Mutating a minibinder against an ArsR family regulator

The target is an ArsR family transcriptional regulator from Actinomycetes.

Target sequence: MVDVFRALDDETRRLILDGLAERDGQTLFEICTMLTTRHGVGSSRQAISQHLAVLEDAGLVASERRGRTKVHHFNREPLAAIARRWPLTEEKPP

Starting binder sequence: EVTIYELYERHPEFREALEAFAEALEEEEPDPREERERRSKLVRVVKRVAHSEEQYRAIEKFLRLFFDSEEDYEEFFREVRSQ

Folding the sequences together gives this model.
């Protein structure tokens, strides 16, 4: 199991999450295209697939079969857990 | 201005053909006949949408990301550049 902090410690993986935050439910092809055209990242399809596997193992990405293709979703729950551990603001109980 | 981005946005059949080819590469149960058909369609579409050496080079650089071997990549572009 790869923890969230290790999964986030890579610029390409952070750019993948940024792209999914902007438009969720992308295929591997769409992610590779976004990285190349918007960020100049020329990593191979295989390398990006490995990055997605690391993110999925950490719980930050979930994949779903949509027809004959696989789409990837950003799962923010692990980040919400970090935020609950160290809240940005103190809130009084309701 | 990124030439590949313009081709991608302005030519939905290029986008569709490339997505279909990429899908075939990612299938859990690959079908070699379907892969060949989608590859052939992609060759034909690239020939139709690319009109300049600059556009050909942009497509070649971009599509290199989808080939696992230099041999497959070079064979693909030999077909694209053939008559």
């Amino acid at each position: 199991m790869v923890d969230v902090f290790r999964a986030l410690d890579d610029e390409t993986r952070r750019l993948i999450l940024d792209g999914l935050a902007e438009r969720d439910g992308q295929t591997l092809f769409e992610i590779c295209t976004m990285l190349t055209t918007r960020h100049g990242v020329g990593s191979s399809r295989q390398a990006i697939s490995q990055h997605l596997a690391v993110l999925e193992d950490a719980g930050l990405v979930a994949s779903e079969r949509r027809g004959r293709t696989k789409v990837h979703h950003f799962n923010r729950e692990p980040l919400a857990a970090i935020a609950r551990r160290w809240p940005l603001t103190e809130e009084k109980p309701p | 201005e990124v030439t590949i981005y313009e081709l991608y946005e302005r030519h939905p059949e290029f986008r569709e053909a490339l997505e279909a080819f990429a899908e075939a590469l990612e299938e859990e149960e690959p079908d070699p006949r379907e892969e060949r058909e989608r590859r052939s369609k992609l060759v034909r579409v690239v020939k139709r949408v690319a009109h300049s050496e600059e556009q050909y080079r942009a497509i070649e650089k971009f599509l290199r990301l989808f080939f696992d071997s230099e041999e497959d990549y070079e064979e693909f572009f030999r077909e694209v550049r053939s008559q």

Nothing here is measured in a lab: every structure and every effect is a computed prediction.

1. The first mutant changes the binder's R to Y at position 15, in helix 2, and E to L at position 27, in the following loop. The old contacts are unknown because the starting binder cannot be placed reliably. The pair is predicted to enhance affinity, and this mutant becomes the working design. Y15 rests on target F29 and L27 on target R68, suggesting that nonpolar contact helps at one or both sites.

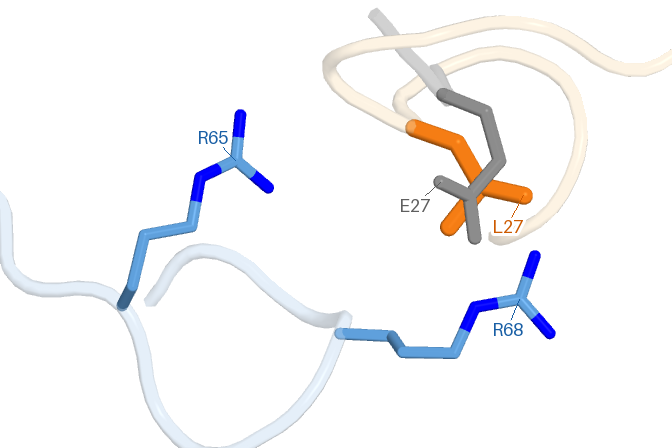
E to L at position 27, with the old side chain gray, the new one orange, and target R65 and R68 blue. Only one of the repeated predictions is pictured each time, with dashes for its possible hydrogen bonds; the description keeps to bonds found in a majority of the models.

2. Next come E to R at position 26, in helix 2, and E to L at loop position 28. E26 touches target L28 and forms a salt bridge with target R45, while E28 pairs with target R65. Relative to the working design, the predicted interaction is far weaker. No reliable placement emerges, plausibly because the arginines lose their acidic partners and one now faces a positive charge.

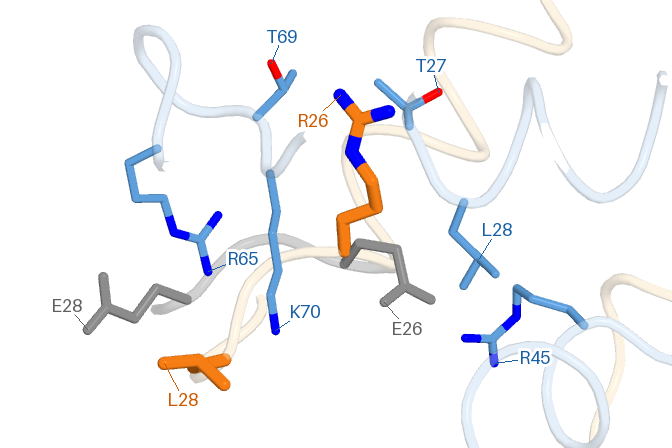
E to R at position 26 and E to L at position 28, overlaid on the earlier pose near target L28, R45 and R65.

3. This mutant has Y to L at position 15 and L to F at position 65, in helix 4. Y15 touches target F29; L65 lies against target G42 and S44 and shares a backbone hydrogen bond with target R45. Together the mutations impair predicted binding. The pose becomes uncertain, perhaps from losing a ring at 15 or crowding one in at 65.

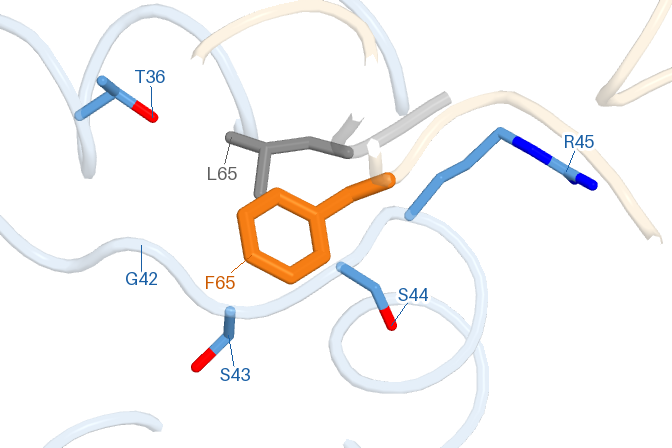
L to F at position 65, overlaid on the earlier pose near target G42, S44 and R45.

4. E to S at position 19, in helix 2, accompanies L to I at position 65. E19 touches target F29 near the like-charged target E30, and L65 meets the target's G42 to S44 loop. The binder is predicted to hold about as tightly, so neither is kept. S19 still touches F29, and I65 keeps the backbone bond but shifts to target C32. Binder F66 leaves C32 while binder Y5 gains target T33 and T37, so the changes may cancel.

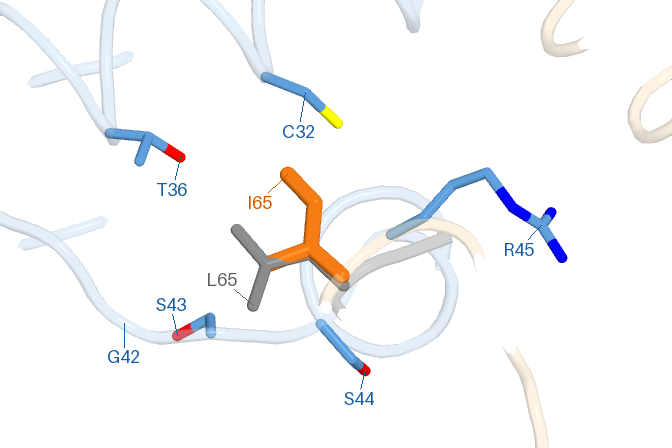
L to I at position 65, with target C32, G42, S44 and R45.

5. Here the mutations are L to V at position 27 and E to F at position 34, in helix 3. Both old residues engage target R68, L27 by packing and E34 by a salt bridge. The combination is predicted to reduce affinity. The binder has no dependable pose, possibly because valine has less reach and phenylalanine cannot balance the arginine's charge.

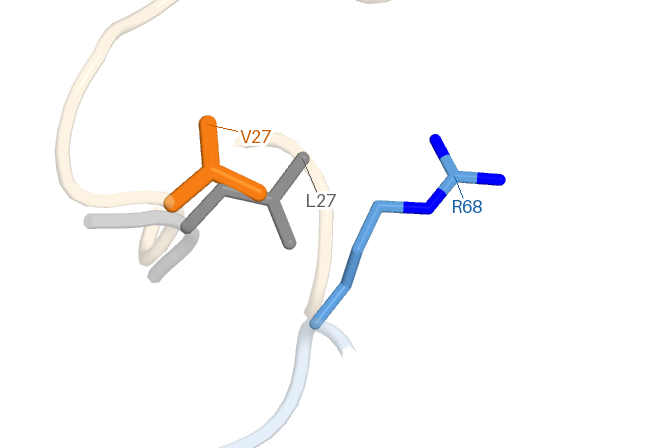
L to V at position 27, with target R68.

6. Helix 2 receives E to V at position 19 and L to D at position 25, where the old residues touch target F29 and R45, respectively. The modelled interaction is much weaker than the working design's. No trustworthy contacts can be read. Although aspartate can pair with arginine, position 25 may need leucine's nonpolar surface; valine, a poor helix former, could also contribute.

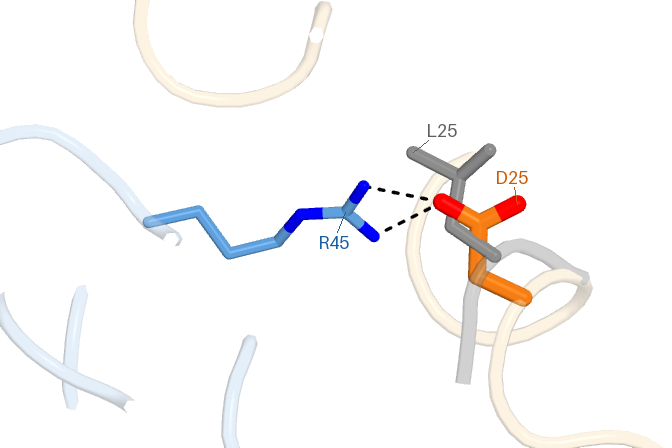
L to D at position 25, with target R45.

7. Y to L at position 8, in helix 1, joins E to G at position 19. Y8 leans on target T33, and E19 on target F29 near target E30. These mutations greatly improve predicted binding and enter the working design. L8 only grazes target T33 and T37, and G19 grazes F29, while binder Y5 and E28 gain packing against target T37 and R65. Less bulk and repulsion may let the binder settle, although removing E19's charge brings no gain in mutants 4 and 6.

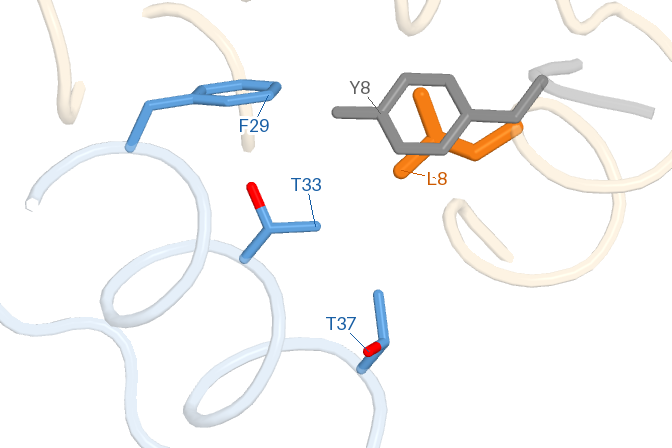
Y to L at position 8, with target F29, T33 and T37.

8. This mutant carries E to K at position 28 and F to W at position 66, in helix 4. E28 pairs with target R65, and F66 sits against target F29, C32 and R45. The binder is predicted to hold far less tightly. K28 hardly reaches R65, W66 keeps the same neighbours, and binder D68 loses target Q46. Charge repulsion at 28 or excess bulk at 66 could be responsible.

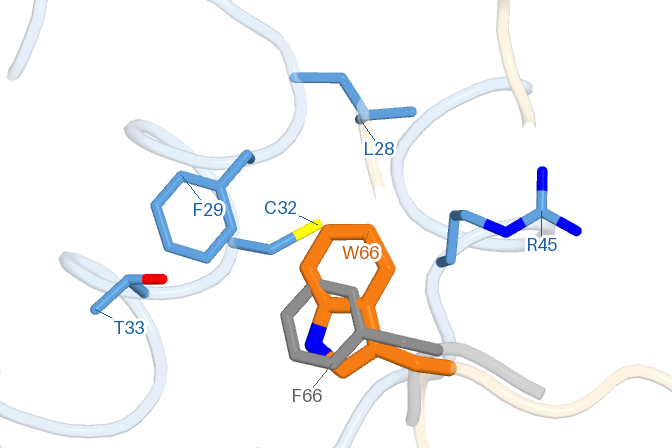
F to W at position 66, with target F29, C32 and R45.

9. A to E at position 22, in helix 2, comes with D to S at loop position 68. A22 touches target F29; D68 forms a salt bridge with target R45 and touches target Q46. The pair is roughly neutral for predicted affinity and is not kept. E22 lies against F29 and R45, possibly compensating for S68, which only brushes Q46. Binder E28 also loses its salt bridge to target R65, without evident cost.

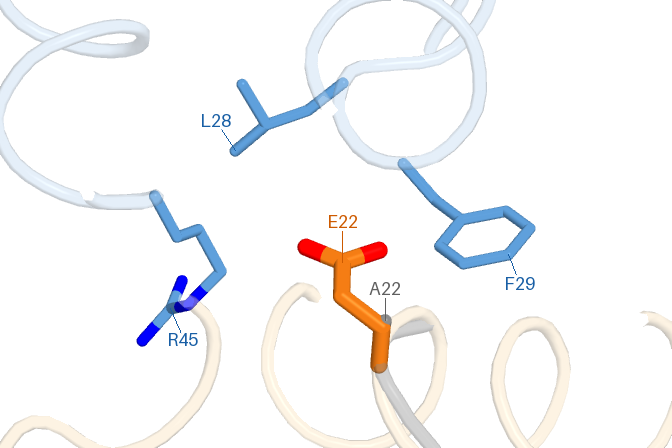
A to E at position 22, with target L28, F29 and R45.

10. Next are L to R at position 8 and E to A at position 28. L8 skims target T33 and T37, while E28 pairs with target R65. Against the working design, the computed interaction is far weaker. R8 and A28 scarcely meet T33 and R65; binder Y15 gains T33, and binder D68 loses target Q46. Since mutant 9 tolerates losing the R65 salt bridge, the added positive charge may matter too.

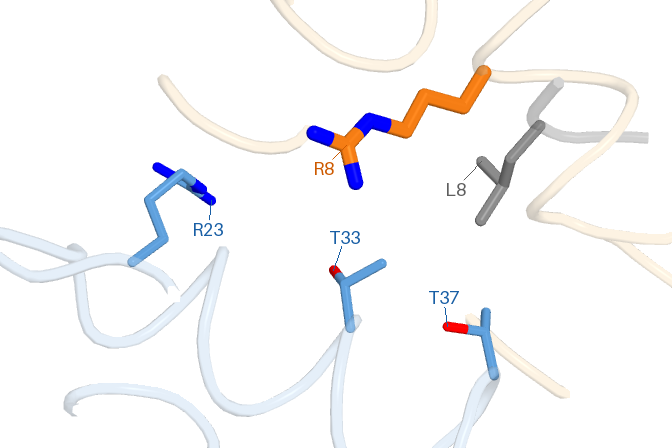
L to R at position 8, with target R23, T33 and T37.

11. The mutations are L to Y at position 27, which touches target R68, and L to Y at position 65, which touches target G42 and S44. They severely impair predicted binding. Both tyrosines retain the old contacts, and Y65 adds target S43. The contacts do not explain the result, though the larger rings may fit poorly.

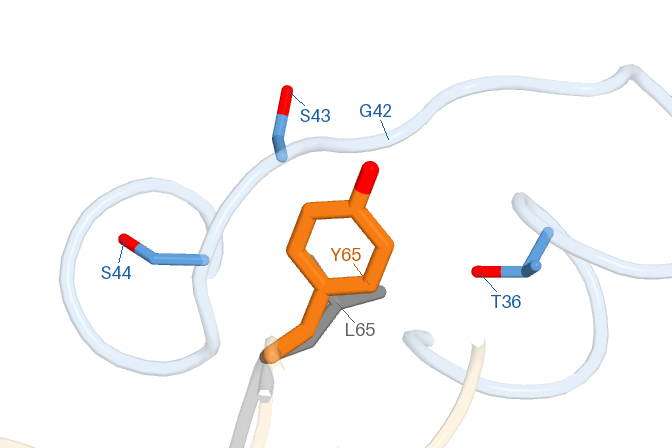
L to Y at position 65, with target G42, S43 and S44.

12. L to A at position 18, in helix 2, is paired with E to R at position 60, in helix 4. L18 touches target F29, while E60 has no lasting target contact. The binder is predicted to hold more tightly, and both mutations join the working design. A18 still touches F29, binder F62 now reaches it too, and R60 finds no steady partner. Alanine may make room for F62, though its effect is not isolated. Binder E28 meanwhile lets go of target R65.

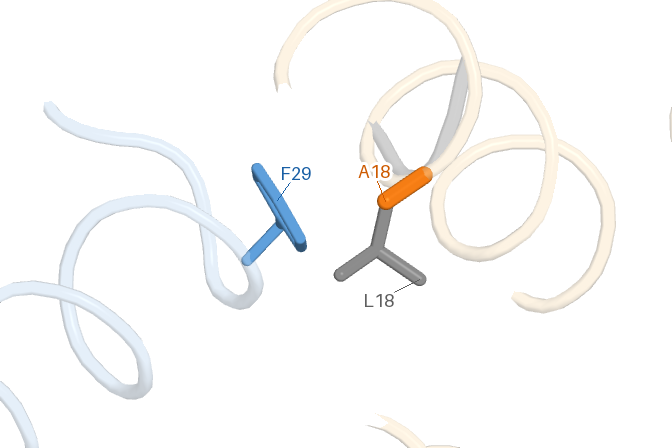
L to A at position 18, with target F29.

13. This mutant combines A to Y at position 24, in helix 2, with L to I at position 65. A24 has no stable target contact, whereas L65 meets target G42, S44 and R45. The combination is predicted to reduce affinity sharply. The binder cannot be placed with confidence. Mutant 4 tolerates I65, which casts suspicion on the bulky tyrosine, although the surrounding sequence now differs.

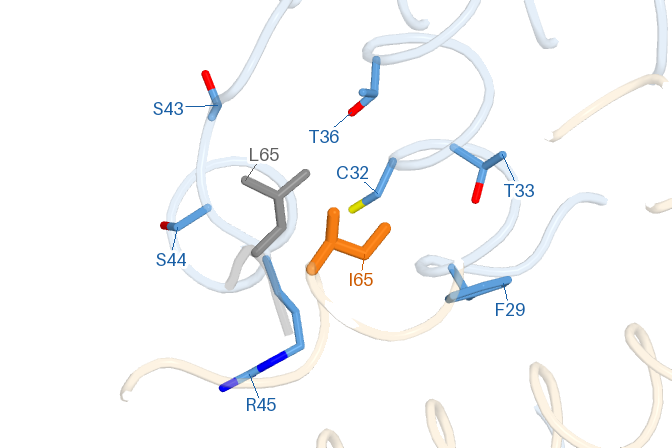
L to I at position 65, with target C32, S44 and R45.

14. E to D at position 23, in helix 2, accompanies R to A at position 33, in helix 3. E23 touches and hydrogen-bonds to target T69; binder R33 has no consistent target partner. The predicted interaction is about as strong as that of the working design, which stays unchanged. D23 only skims target T27, F29 and T69, and A33 remains unengaged, suggesting that the hydrogen bond is dispensable.

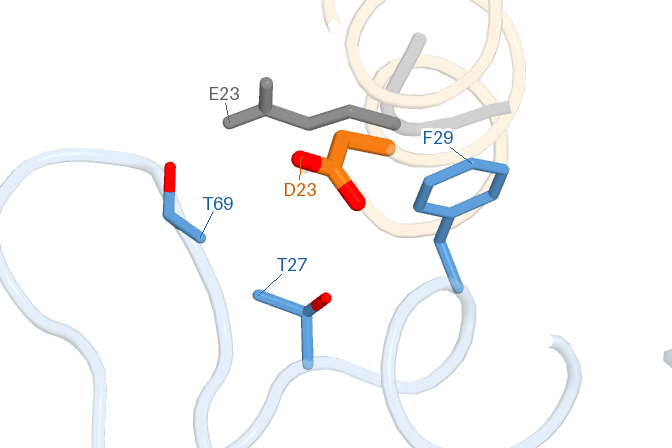
E to D at position 23, with target T27, F29 and T69.

15. L to F at position 8 now joins E to D at position 23. L8 grazes target T33 and T37, and E23 bonds to target T69. The pair has little effect on predicted binding and is not adopted. F8 settles against T33, while D23 again makes only glancing contact. With mutant 14 as a comparison, the extra packing at position 8 seems to add little.

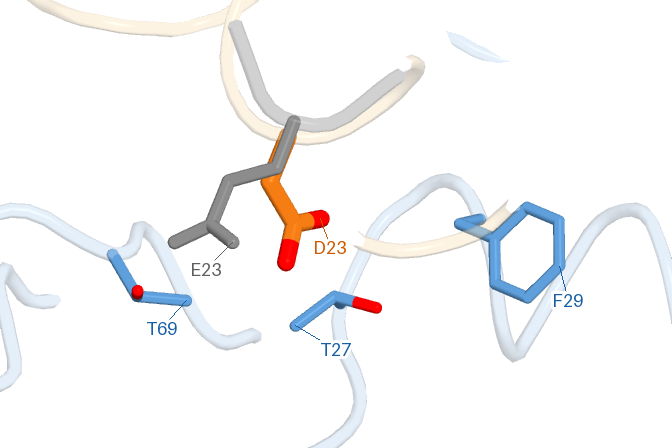
E to D at position 23, beside target T27, F29 and T69.

16. Here the mutations are A to W at position 18, which touches target F29, and L to W at position 27, which touches target R68. The binder is expected to hold much less tightly. Both tryptophans keep those partners, but binder F62 loses F29 and binder E34 loses its salt bridge to R68. Binder E28 and D31 gain bridges to target R65 and R68, apparently too little to offset the disturbance from the large rings.

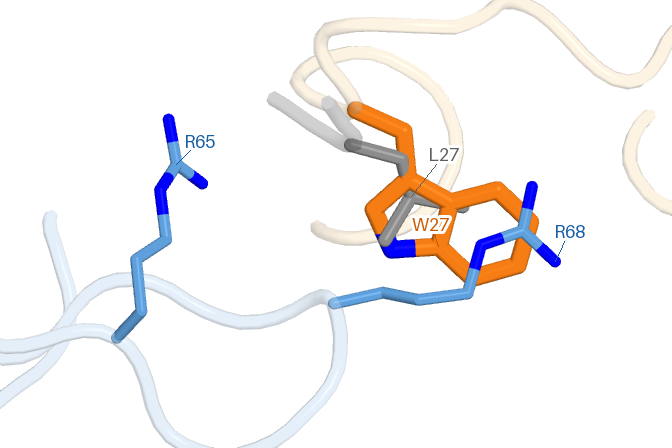
L to W at position 27, with target R65 and R68.

17. A to D at position 18 comes with E to D at position 26. A18 touches target F29; E26 touches target L28, pairs with target R45 and makes a backbone hydrogen bond with target R65. The pair is predicted to reduce affinity greatly. No reliable pose remains, perhaps because D18 puts charge against an aromatic ring or D26 is too short to reach glutamate's partners.

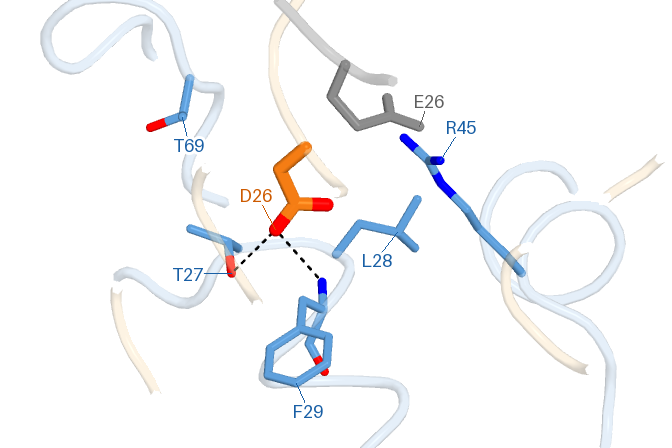
E to D at position 26, with target L28, F29 and R45.

The best design is mutant 12, with a confidently modelled interface and far better predicted binding than the start. It carries Y to L at position 8, R to Y at 15, L to A at 18, E to G at 19, E to L at 27 and E to R at 60.

Final binder sequence: EVTIYELLERHPEFYEAAGAFAEALELEEPDPREERERRSKLVRVVKRVAHSEEQYRAIRKFLRLFFDSEEDYEEFFREVRSQ

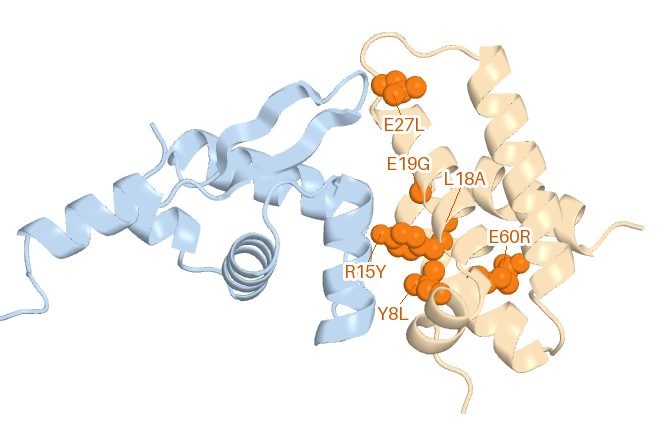
The final complex, with the target pale blue, the binder pale orange, and side chains that differ from the start as orange spheres.

The predictions favor a binder that surrounds target F29 with aromatic residues at positions 15, 62 and 66 and small ones at 18 and 19. They also favor giving target R45 and R68 both nonpolar and acidic partners: binder L25 and E26 for the first, binder L27 and E34 for the second. Leucine at binder position 65 suits the target's G42 to S44 loop, with its backbone bonded to target R45. The hydrogen bond to target T69 and the salt bridge to target R65 appear less important.

Because the mutations come in pairs, the warnings are inferences. The predictions argue against large rings at binder positions 18, 24, 27 and 65, tryptophan at 66, aspartate at 18 or 25, and arginine at 8. They also argue against replacing the binder's glutamates at 26, 28 and 34, which lie along this arginine-rich face of the target.